# Designing a minibinder against a four-helix bundle protein

The target is a four-helix bundle protein from Pseudomonadota.

Target sequence: MARYDHLPIWKDAVSLAALLEEAVRRFPRYHKYALGADLRRQAYAVCRGVVVANGEREGRARAVERLAVTVEGLKLLVQMGKEVKAFASFKEFERAAELAVALSKQSGGWRRSLTGDEADASPRRRPEGTPRGAVP

Starting binder: MLEYIKNFTEKDIKEVVEKETEAMIYDLKEDFGIEATEEDIKEFKEYATKYYKLLIKKLKENQ

All structures and binding outcomes here are computed predictions, not measurements.

## Candidate 1: F44W

Q: In the template (the best design so far), binder F44 rests against target Y30 and Y33. Does F44W compromise recognition?

A: Yes, predicted recognition suffers. No reliable pose emerges; tryptophan may be too bulky beside these tyrosines.

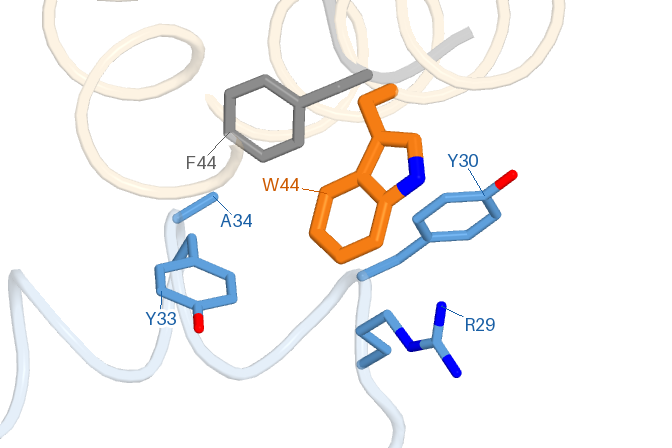
F44W, with the old side chain gray, the new one orange, and target R29, Y30, Y33 and A34 blue. In every panel, a dashed line is a polar contact in that particular model; the text goes by what most predictions agree on, which may be fewer bonds.

## Candidate 2: E20R

Q: Binder E20, in helix 2, salt-bridges target R41 but lies near acidic D38. Following E20R, how does binding compare with the template's?

A: Predicted binding is better, and the change is kept. Arginine pairs with target D38 and contacts Y33 and A37, apparently outweighing repulsion from R41.

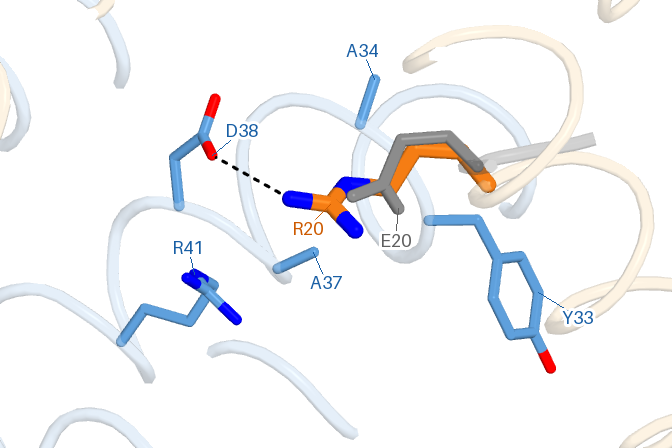
E20R with target Y33, A37, D38 and R41.

## Candidate 3: Y47R

Q: Binder Y47, in helix 3, contacts target Y30 and hydrogen-bonds to H31. Is the Y47R variant worse at binding?

A: Yes, it is predicted to be far worse, with no dependable pose. Flexible, charged arginine probably cannot replace the aromatic packing.

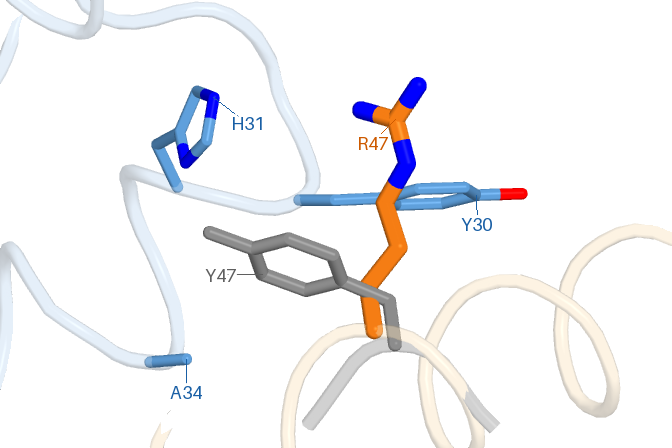
Y47R overlaid on the template's pose, with target Y30, H31 and A34.

## Candidate 4: L2I

Q: Binder L2, in helix 1, touches target Q42, G73 and L77. Would you expect L2I to help engagement?

A: Yes, it is predicted to help, and joins the template. Isoleucine keeps those contacts and adds a backbone hydrogen bond with target Q42, perhaps because its branching repositions the chain.

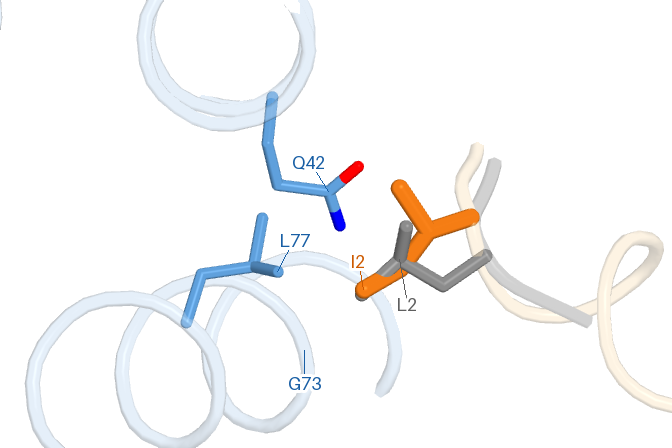
L2I with target Q42, G73 and L77.

## Candidate 5: Y51F

Q: Binder Y51, in helix 3, lies against target A34, L35, D38 and M80, hydrogen-bonding to D38. Is Y51F deleterious to binding?

A: Yes, severely so in the prediction. The ring keeps its nonpolar partners but loses target D38, suggesting that the hydroxyl is an important anchor.

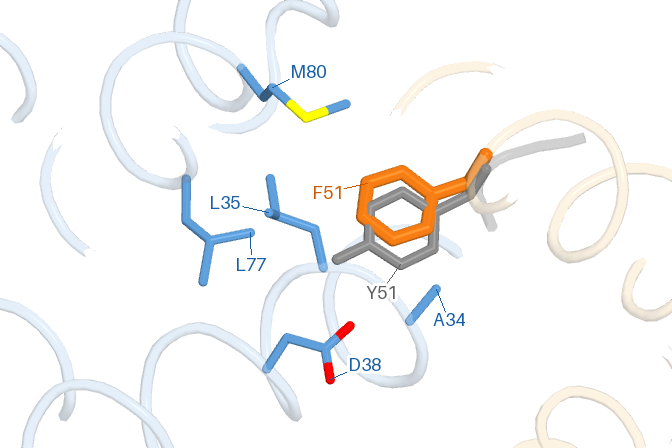
Y51F with target A34, L35, D38 and M80.

## Candidate 6: K58F

Q: Binder K58, in helix 3, contacts target L76 and salt-bridges E83. Does K58F compromise recognition?

A: Yes, modelled recognition declines. Phenylalanine touches target L76, Q79 and M80, and binder N62 reaches target L76. This apparently cannot offset losing the salt bridge and binder Y51's packing against target D38 and M80.

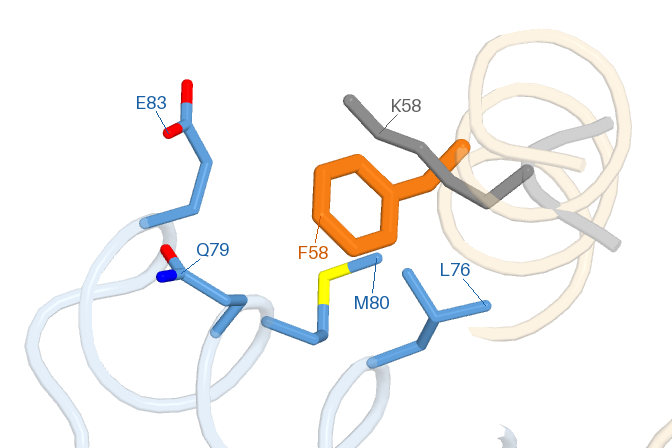
K58F with target L76, Q79, M80 and E83.

## Candidate 7: A48G

Q: Binder A48, in helix 3, grazes target A34. Following A48G, how does binding compare?

A: Predicted binding is worse than the template's. Glycine makes no lasting contact and may loosen the helix, although binder K58 now reaches target M80.

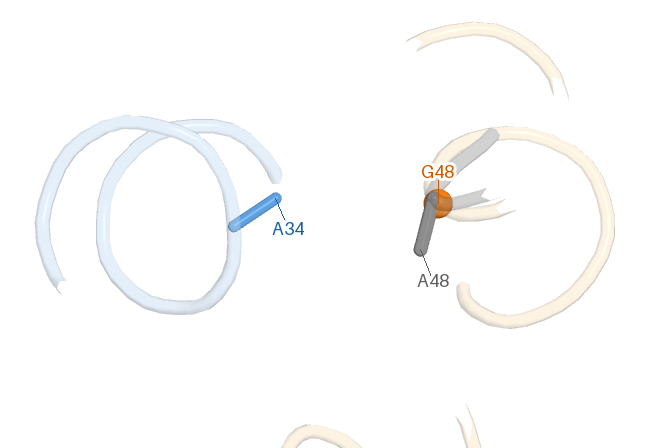
A48G with target A34.

## Candidate 8: D40G

Q: Binder D40, in helix 3, only brushes target Y30 in this template. Is the D40G variant worse at binding?

A: Yes, it is predicted to be far worse and cannot be placed reliably. That faint contact hardly explains this; helix stability or negative charge may matter.

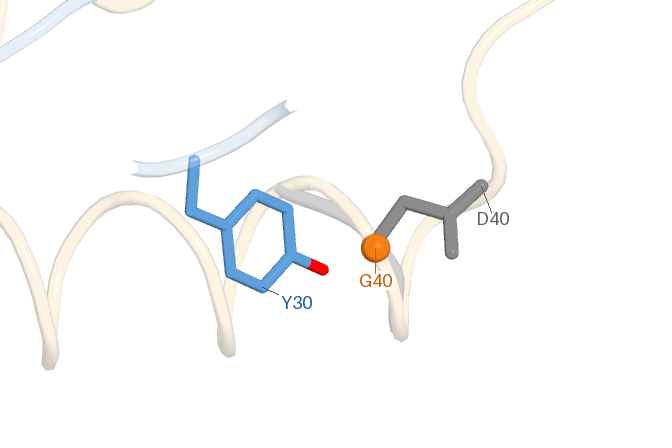
D40G overlaid on the template's pose, with target Y30.

## Candidate 9: R20E

Q: Binder R20 contacts target Y33 and A37 and pairs with D38, near R41. Would you expect R20E to help engagement?

A: No, it is expected to hinder it. Glutamate touches target A34 and pairs with R41 but probably repels D38, which also loses its contacts with binder Y52.

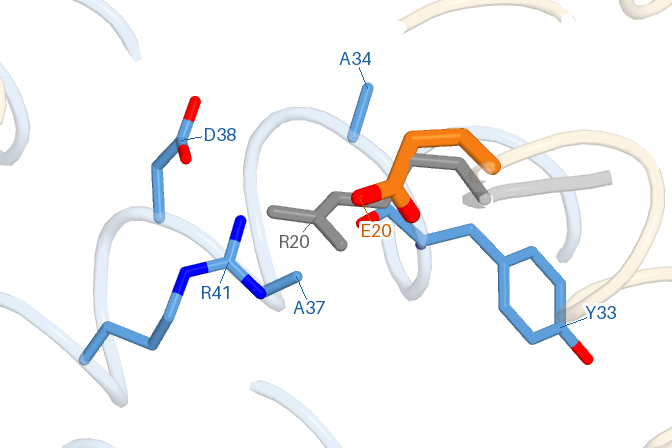
R20E with target A34, D38 and R41.

## Candidate 10: R20D

Q: Binder R20 still pairs with target D38. Is R20D, which introduces a shorter acid, deleterious?

A: Yes, predicted binding falls sharply. Aspartate merely grazes target Y33 and A34, and binder Y52 stops packing against target D38. It seems too short to reach target R41 and unsuitably charged for D38.

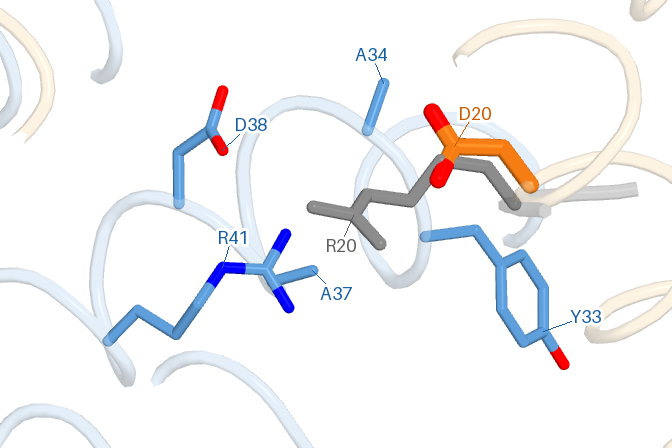
R20D with target Y33, A34, D38 and R41.

## Candidate 11: F32Y

Q: Binder F32, in helix 2, has no persistent target contact. Does F32Y compromise recognition?

A: No, predicted recognition improves, and the change is kept. Tyrosine brushes target K32, which gains a salt bridge to binder D27. The hydroxyl may suit this polar edge, or the benefit may be indirect.

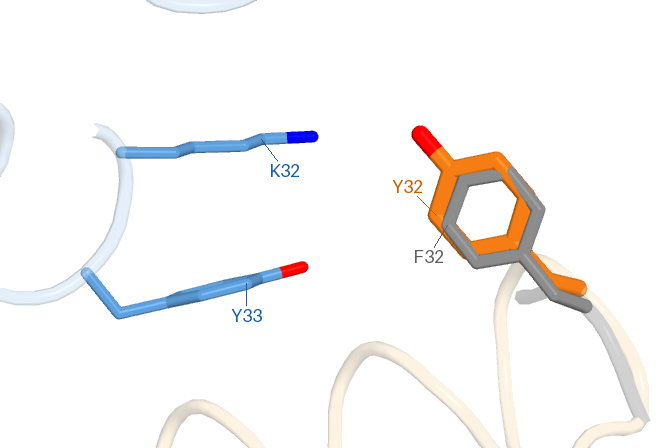
F32Y with target K32 and Y33.

## Candidate 12: R20L

Q: Binder R20 now touches target A37 and pairs with D38, near R41. Following R20L, how does binding compare?

A: Predicted binding is far worse than the template's, without a trustworthy pose. Leucine avoids repulsion but forms no salt bridge, suggesting that charge pairing matters here.

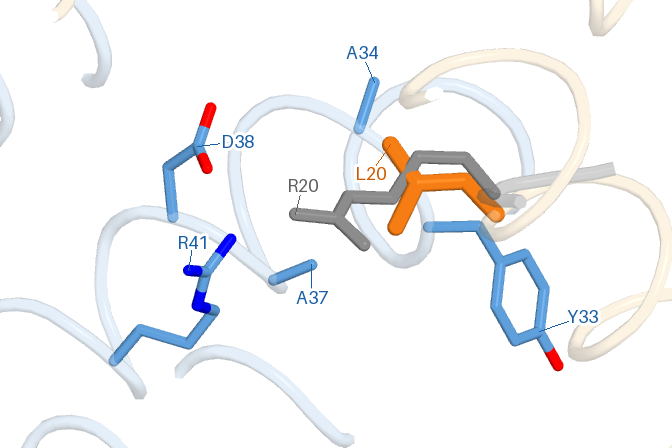
R20L overlaid on the template's pose, with target A37, D38 and R41.

## Candidate 13: D40E

Q: In this template, binder D40 salt-bridges target R29. Is the D40E variant worse at binding?

A: No, it is predicted to be better and becomes the template. Glutamate only skims target R29 and Y30, and binder D27 loses its bridge to target K32. The contacts do not explain the gain; glutamate's greater helix preference might.

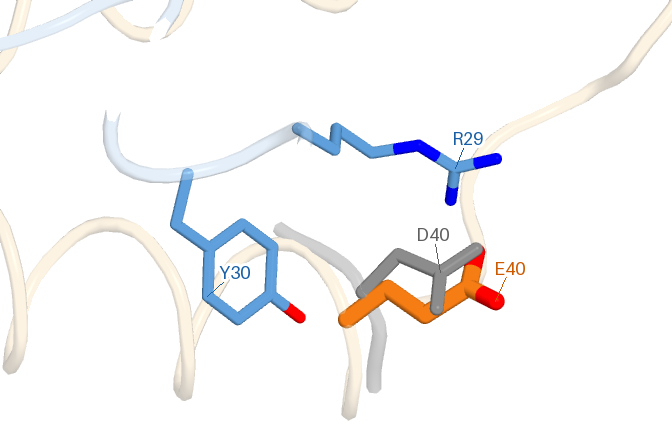
D40E with target R29 and Y30.

## Candidate 14: R20D

Q: With F32Y and D40E in place, binder R20 still contacts target A37 and D38. Would you expect R20D to help here?

A: No, it is predicted to hinder engagement greatly. Aspartate just brushes target Y33 and A34, and the missing salt bridge probably hurts. Binder M24 also loses target R29, and binder D27 its hydrogen bond to target Y33.

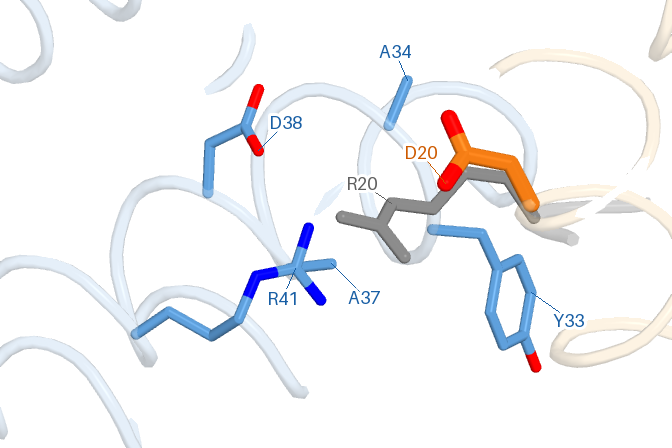
R20D with target Y33, A34, A37 and D38.

## Candidate 15: R20E

Q: Binder R20 pairs with target D38 beside like-charged R41. Is R20E deleterious in this template?

A: Yes, strongly so in the prediction. Glutamate contacts target A34 and bridges to R41, apparently a poor substitute for D38. The same binder M24 and D27 interactions disappear, as does binder M1's contact with target A45.

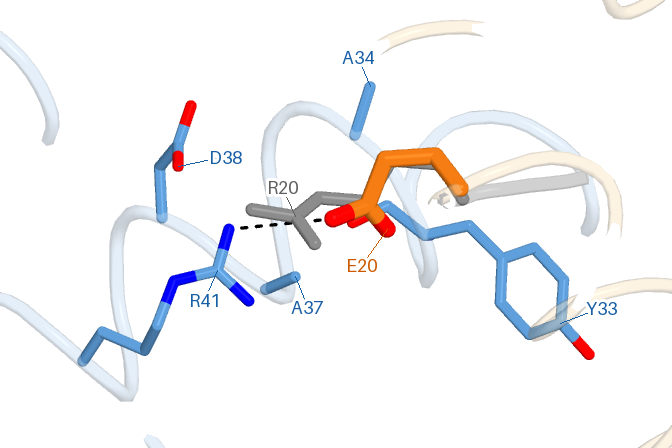
R20E with target A34, D38 and R41.

## Candidate 16: Y52N

Q: Binder Y52, in helix 3, rests against target D38 and hydrogen-bonds to it. Does Y52N compromise recognition?

A: Yes, predicted recognition suffers badly, leaving no reliable pose. Asparagine can hydrogen-bond but probably lacks tyrosine's reach and packing surface.

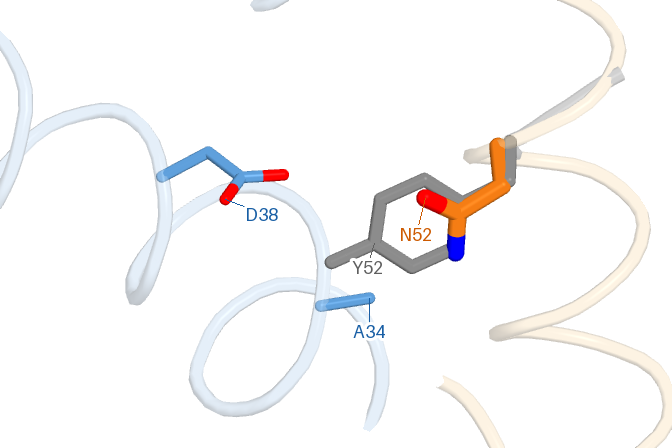
Y52N overlaid on the template's pose, with target A34 and D38.

## Candidate 17: K58L

Q: Binder K58 touches target L76 and pairs with E83. Following K58L, how does binding compare?

A: Computed binding is worse than the template's. Leucine contacts target L76 and M80, but as with phenylalanine, nonpolar packing seems not to replace the salt bridge.

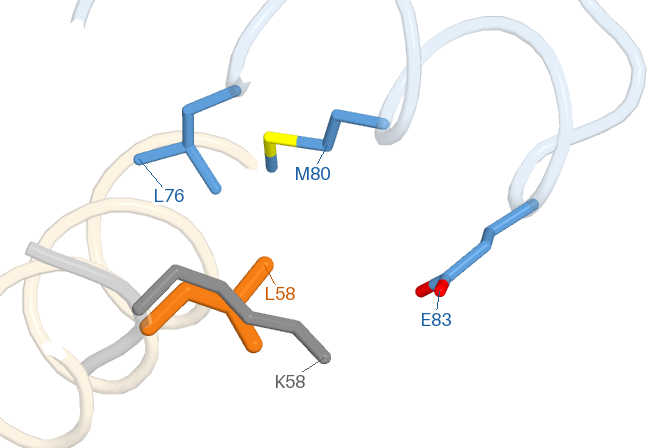
K58L with target L76, M80 and E83.

## Candidate 18: E40L

Q: Binder E40 lightly touches target R29 and Y30. Is the E40L variant worse at binding?

A: Yes, it is predicted to be worse. Leucine settles against target Y30 and binder R20 reaches target Y33, but binder M1, L28 and E43 lose packing against target A45, R29 and Y30, respectively. An acid may better suit the positive charge nearby.

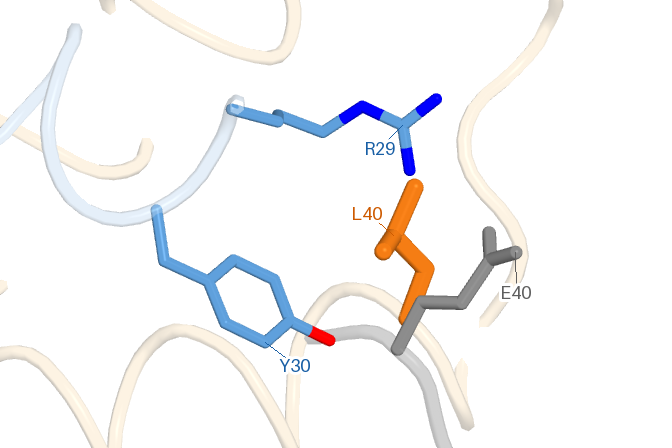
E40L with target R29 and Y30.

## The design with L2I, E20R, F32Y and D40E

Candidate 13 is the best overall. It has a confidently modelled interface and is predicted to bind far better than the start.

Final binder: MIEYIKNFTEKDIKEVVEKRTEAMIYDLKEDYGIEATEEEIKEFKEYATKYYKLLIKKLKENQ

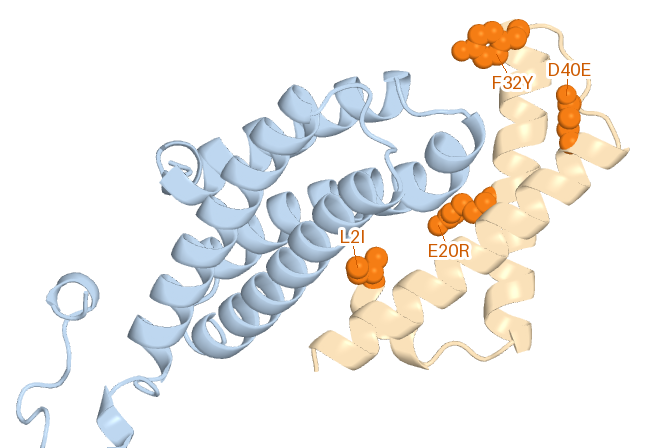
The final complex, with the target pale blue, the binder pale orange and changed side chains as orange spheres.

## What this target wants

The predictions favor surrounding target D38 with binder arginine at 20 for charge pairing and tyrosines at 51 and 52 for hydrogen bonds. They also favor binder F44 and Y47 against target Y30, isoleucine at 2 against target Q42, G73 and L77, and lysine at 58 opposite target E83. Binder L54, L55 and L59, never varied, cover the nonpolar patch of target L76, L77 and M80. At the binder's edge, tyrosine at 32 and glutamate at 40 are preferred, for less certain reasons.

In the binder, the predictions argue against acids or leucine at 20, glycine at 40 or 48, leucine at 40, tryptophan at 44, arginine at 47, phenylalanine at 51, asparagine at 52 and nonpolar replacements at 58.